Researcher: An isoleucine on a target helix, next to a tryptophan, marks this site on a neutral zinc metallopeptidase from Alphaproteobacteria.

The target sequence is: MSSRSSLSAGWTGAAPDADALFAMAEAALETMPDVFRPHIEGVVISIEEFADDEVLASLGIEHPYDLTGLYEGRPLTERSIGESGGMPDRVTLYRIPILVEWIEGGERLDWLVRHVLIHEIGHHFGFSDDDMHALEDMA

The starting 64-residue minibinder is: PKVYSKRYLENLLELLAMFLAGRNAGEPITDETEDLVEDGGRLVRISPKEALRIFREHYAKFRR

The predicted pose of the binder on its target:
Amino acid sequence: MSSRSSLSAGWTGAAPDADALFAMAEAALETMPDVFRPHIEGVVISIEEFADDEVLASLGIEHPYDLTGLYEGRPLTERSIGESGGMPDRVTLYRIPILVEWIEGGERLDWLVRHVLIHEIGHHFGFSDDDMHALEDMA
Amino acid sequence: PKVYSKRYLENLLELLAMFLAGRNAGEPITDETEDLVEDGGRLVRISPKEALRIFREHYAKFRR
């Protein structure tokens, strides 16, 4: 601390904002393995501070810090040839839970964002936990 | 138990992000350094672990 006047400047830092997380999510989606790519084409990325109470209740989650992301879209069985209209799939990252996990764990934030995305996408499309771990290691 | 304003808790988050920006990946936060955070126009000295504890314990009530 002696190398800076950090005592006077310590309150002016900038936590990663929604734009930073969005950029990390875009980069992570671009590096997804080919097995994921047909499933996530056209997905919309959203960043929110926390999941709202209705989302948490629908998933049976009691603590808002326990939900870091959510993939919403049509199940695999509804993806048919010729489907072109309708609402795009959406993946939401919850900023505050992600930042708290990052602070507690000490992993790189971009790695954590990719980890959350792989887990949510893989879970939605029926990938096993072993498959998801292998996909995370391919980065 | 102390009542914390939303602004104070947001200042704690900003401070925590600063601590991480200055460390290598995989390094845990520690209490070996302290820094200043603004609380109602005053500067208060706080450690990273205490900042995280307070933030985590008190911030979720502002999620509406």

How do they meet?

Modeller: All structures and outcomes here are computed from modelled interfaces rather than measured. Both binder helices touch that isoleucine, target Ile103. The first also lies against the target loop around Ala15, while the second reaches target Val100, Tyr65 and Phe50.

Researcher: What does L13G do in the first helix?

Modeller: It ranks far worse. Leu13 rests against target Ala15 and Leu99, whereas the variant has no reliable placement. Glycine removes that nonpolar side chain and may also loosen the helix.

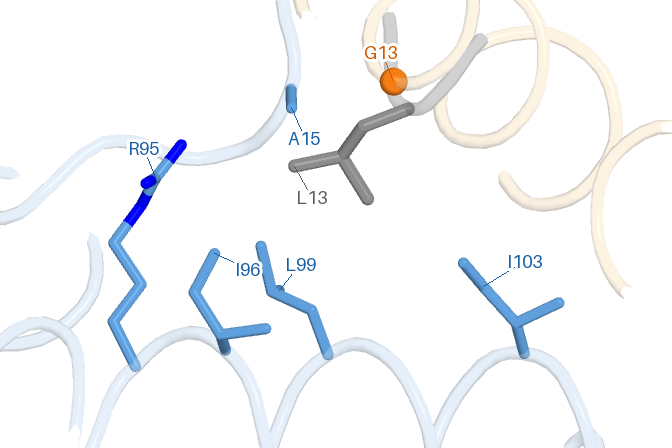
L13G overlaid on the earlier pose near target Ala15 and Leu99, with the old side chain gray, the new orange and target residues blue. The close-ups each come from a single predicted structure, whose polar contacts are dashed; the text goes by what most predictions agree on, which may be fewer bonds.

Researcher: And Y59V, in the second helix?

Modeller: The modelled interface deteriorates sharply. Tyr59 lies against target Phe50 and Ile96; with valine, the binder's position becomes uncertain. Valine branches close to the backbone, which may suit this helix poorly.

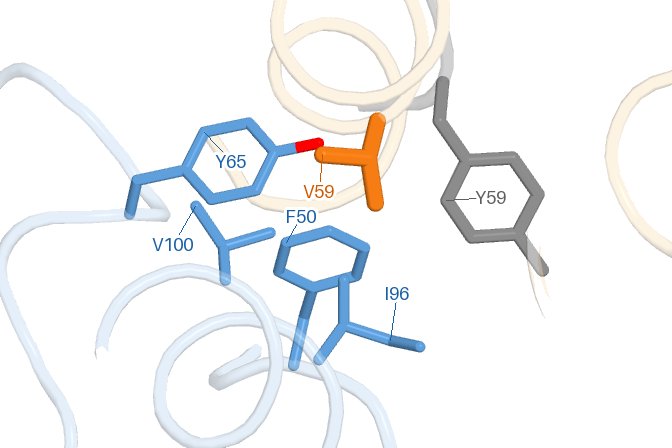
Y59V overlaid on the earlier pose, near target Phe50 and Ile96.

Researcher: What about R56A, one turn earlier?

Modeller: It is expected to be a much weaker binder. Arg56 touches target Tyr65 and Val100 and forms a salt bridge with Glu104. Alanine offers neither reach nor charge, which may explain why no dependable pose emerges.

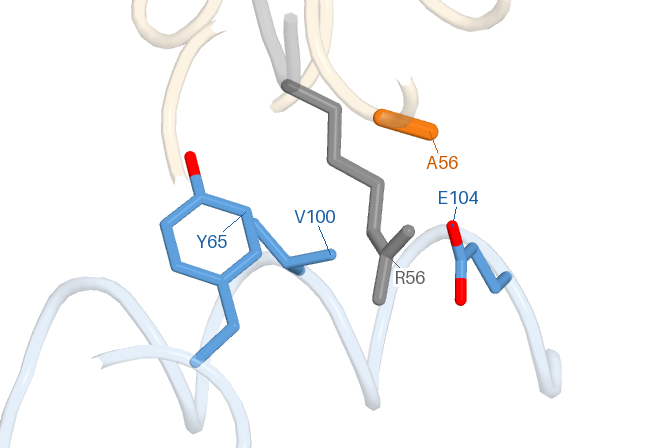
R56A beside target Tyr65, Val100 and Glu104.

Researcher: How does D35H fare, on the binder's strand?

Modeller: It ranks far worse. Asp35 has no consistent contact with the target, yet the histidine variant cannot be placed confidently. The contacts do not explain this.

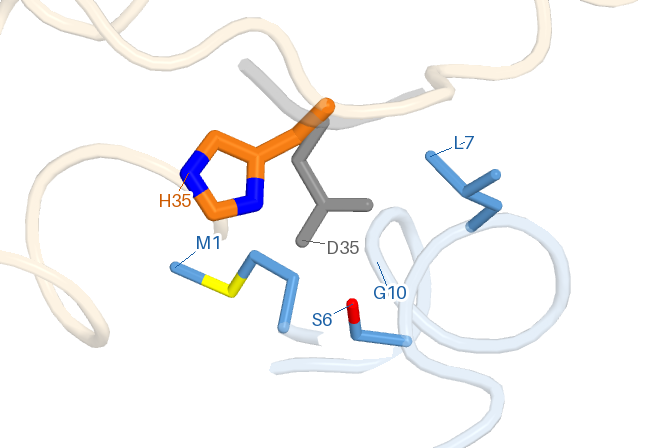
D35H overlaid on the earlier pose, with target Ser6 and Leu7.

Researcher: And L52V, in the second helix?

Modeller: The modelled interface deteriorates, so the starting sequence remains the working design. Leu52 meets target Ile103 and Glu104. The valine variant's pose is uncertain, perhaps because the shorter side chain cannot span that gap.

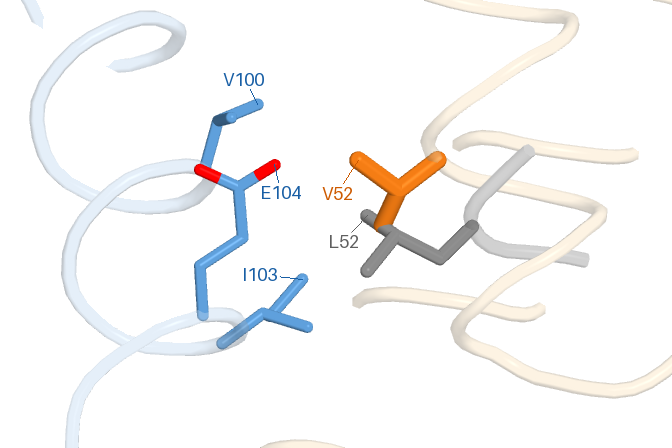
L52V beside target Val100, Ile103 and Glu104.

Researcher: What happens with E14D, in the first helix?

Modeller: It ranks better and becomes the working design. Asp14 keeps glutamate's contact with target Ala14 and its hydrogen bond to the Ala15 backbone, but stops packing against Ala15. Binder Ala17 and Ala21 now reach target Trp11, suggesting that the shorter acid lets the helix settle closer.

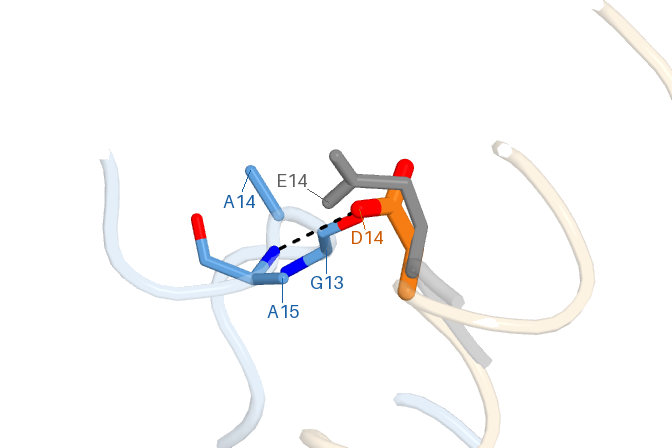
E14D beside target Gly13, Ala14 and Ala15.

Researcher: And M18L, a turn further along?

Modeller: The ranking is essentially unchanged, and methionine stays. Met18 touches target Trp11 in the working design, while leucine makes no lasting contact, so that interaction seems to contribute little.

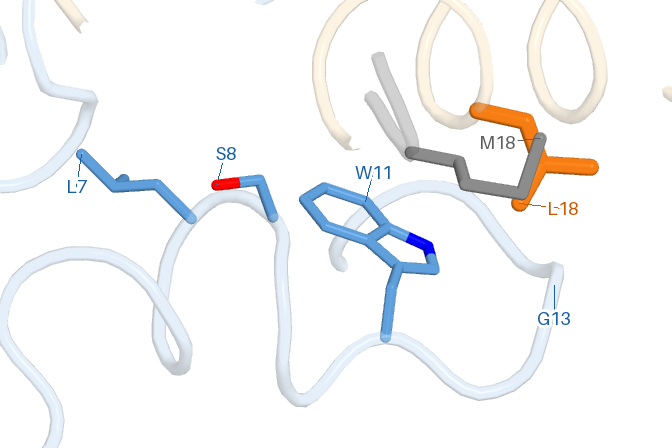
M18L near target Trp11 and Gly13.

Researcher: What does Y59W do?

Modeller: A much weaker binder is expected. Tryptophan meets target Phe50 and Ile96 just as tyrosine does, so the contacts leave the drop unexplained. The larger ring may fit awkwardly.

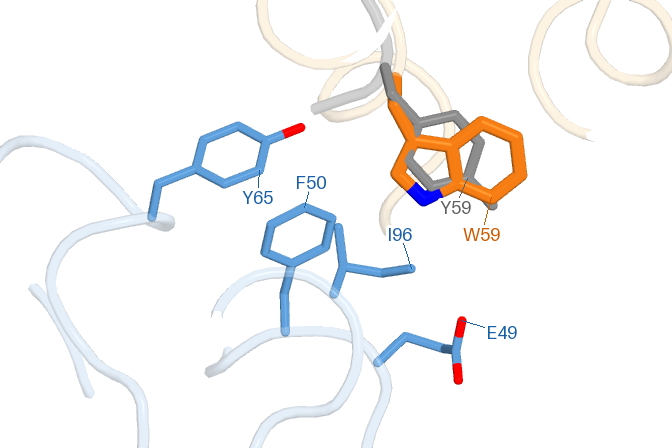
Y59W beside target Phe50, Tyr65 and Ile96.

Researcher: How about L20A, in the first helix?

Modeller: The modelled interface improves, and the replacement is kept. Like leucine, Ala20 touches target Trp102 and Ile103. Binder Arg23 now hydrogen-bonds to the backbone of both, and binder Ala21 reaches Trp102. In exchange, Leu13 loses target Leu99, and Ala17 and Ala21 lose target Trp11. The smaller side chain plausibly lets the two helices approach each other.

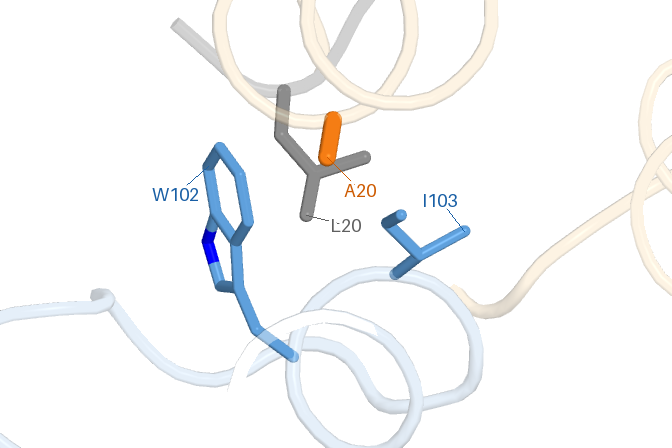
L20A beside target Trp102 and Ile103.

Researcher: And R56K?

Modeller: It ranks about the same, so arginine stays. Lysine keeps the contacts with target Tyr65 and Val100 and makes a salt bridge to Glu104, which arginine lacks in this working design. Either long, positive side chain appears adequate.

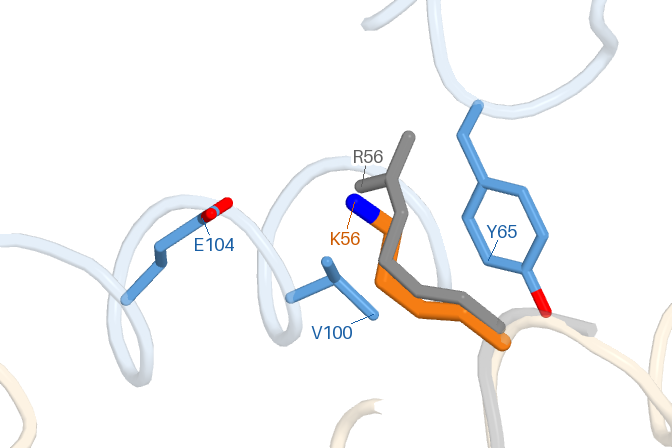
R56K beside target Tyr65, Val100 and Glu104.

Researcher: What comes of A60I, in the second helix?

Modeller: The modelled interface holds level, and alanine remains. Ala60 only grazes target Phe50, Pro64 and Tyr65. Isoleucine packs against the latter two, and binder Arg56 adds a backbone hydrogen bond to Tyr65, without evident benefit.

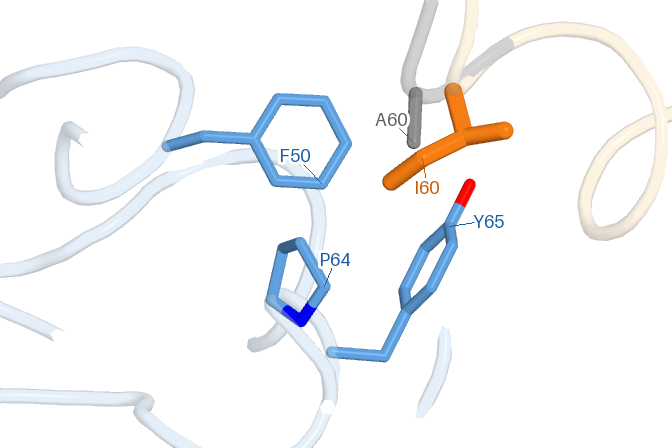
A60I near target Phe50, Pro64 and Tyr65.

Researcher: And Y59A?

Modeller: Predicted binding is about the same, and tyrosine is retained. Alanine gives up the packing on target Phe50 and Ile96, merely brushing Phe50 and Tyr65. Elsewhere, Leu13 regains target Leu99, Arg56 bonds to target Tyr65 and Glu104, and Leu52 loses target Val100. These shifts may compensate. Losing the ring therefore may not explain valine's result, although that variant has a different background.

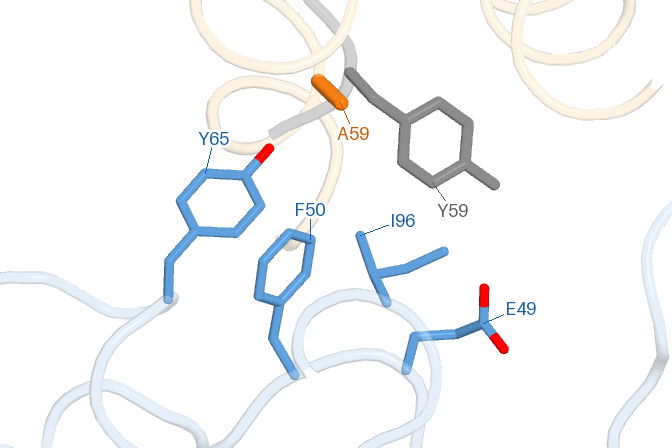
Y59A near target Phe50, Tyr65 and Ile96.

Researcher: What about P48F, early in the second helix?

Modeller: It is expected to be a stronger binder and is carried forward. Proline has no regular target contact, whereas phenylalanine lies against target Ile103. Binder Asn24 also gains hydrogen bonds to target Trp102 and the Glu107 backbone, and touches Arg108. Gly26 loses its backbone bond to target Gly106, and Leu52 loses target Val100. The gain could come from covering Ile103 or from removing proline.

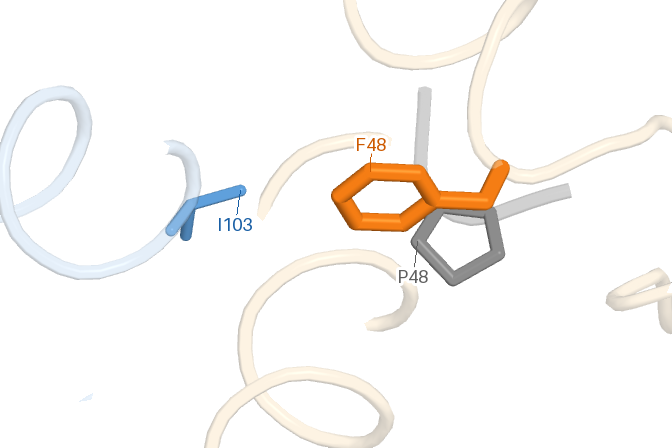
P48F beside target Ile103.

Researcher: And F48K at that position?

Modeller: It ranks about level, so phenylalanine stays. Lysine hydrogen-bonds to the backbone of target Ile103 instead of packing there, and Arg56 stops packing against target Glu104. An aromatic ring thus seems unnecessary.

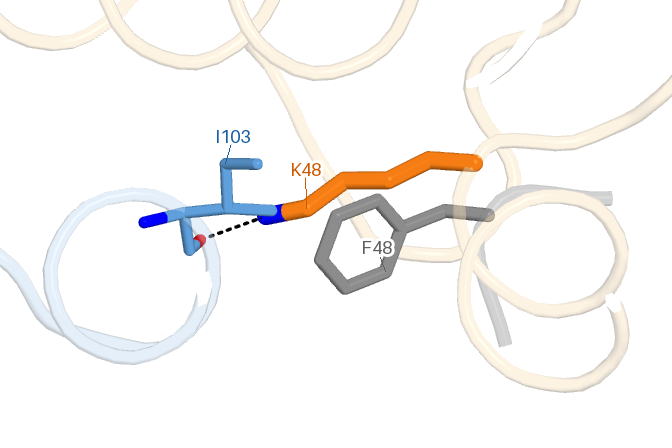
F48K beside target Ile103.

Researcher: How does R63K do, late in the second helix?

Modeller: The modelled interface is no better or worse, and arginine remains. Both side chains rest on target Phe50 and Pro64 and pair with Asp53, as suits a hydrocarbon stem with a positive tip.

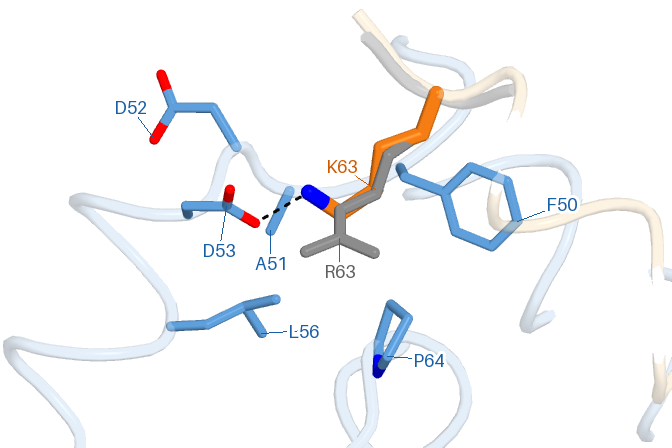
R63K near target Phe50, Asp53 and Pro64.

Researcher: And N24L, in the first helix?

Modeller: The ranking hardly moves, so asparagine stays. Leucine trades the hydrogen bonds to target Trp102 and Glu107 for packing against them, and leaves Arg108. Ala21 and Arg23 lose their links to target Trp102, and Leu52 loses target Ile103. The new packing may offset these losses.

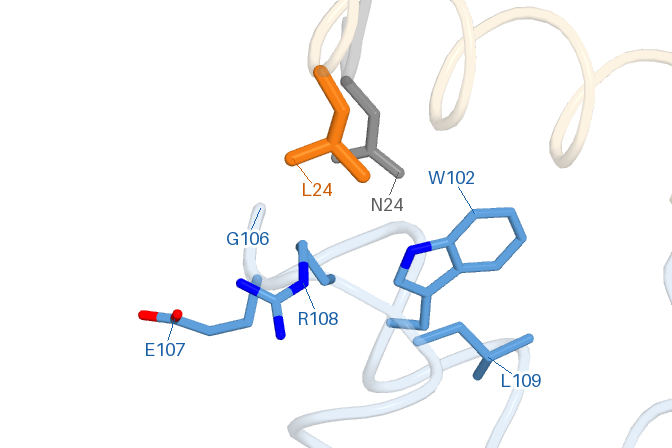
N24L near target Trp102, Glu107 and Arg108.

Researcher: Which design is best overall?

Modeller: E14D+L20A+P48F, which ranks far better than the start and has a confidently predicted interface.

Its sequence is: PKVYSKRYLENLLDLLAMFAAGRNAGEPITDETEDLVEDGGRLVRISFKEALRIFREHYAKFRR

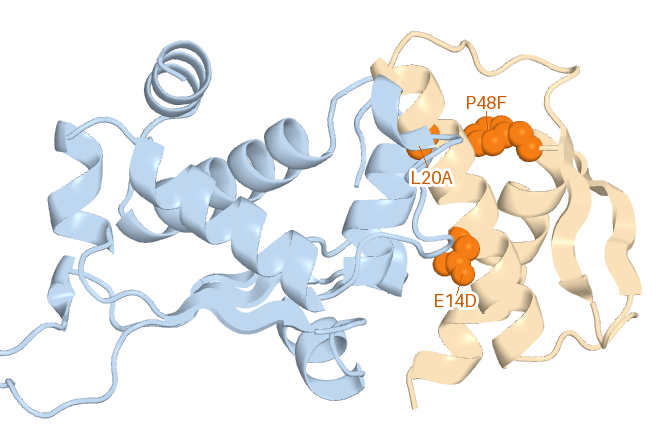
The final complex, with the target pale blue, the binder pale orange and the side chains of E14D+L20A+P48F as orange spheres.

Researcher: What does this target want from a binder?

Modeller: The predictions favor two helices gathered around target Ile103. On the first, they favor Leu13 against target Ala15, a short acid at 14 bonding to that loop's backbone, and a small residue at 20 facing target Trp102 and Ile103, with Arg23 bonding to their backbone.

On the second, they favor phenylalanine or lysine over proline at 48, leucine at 52, and long, positive side chains at 56 and 63, near target Glu104 and Asp53. Binder positions 18, 24 and 60 tolerate the replacements tried, and 59 accepts tyrosine or, in the background tested, alanine.

The predictions argue against glycine at 13, histidine at 35, valine at 52, alanine at 56, and valine or tryptophan at 59.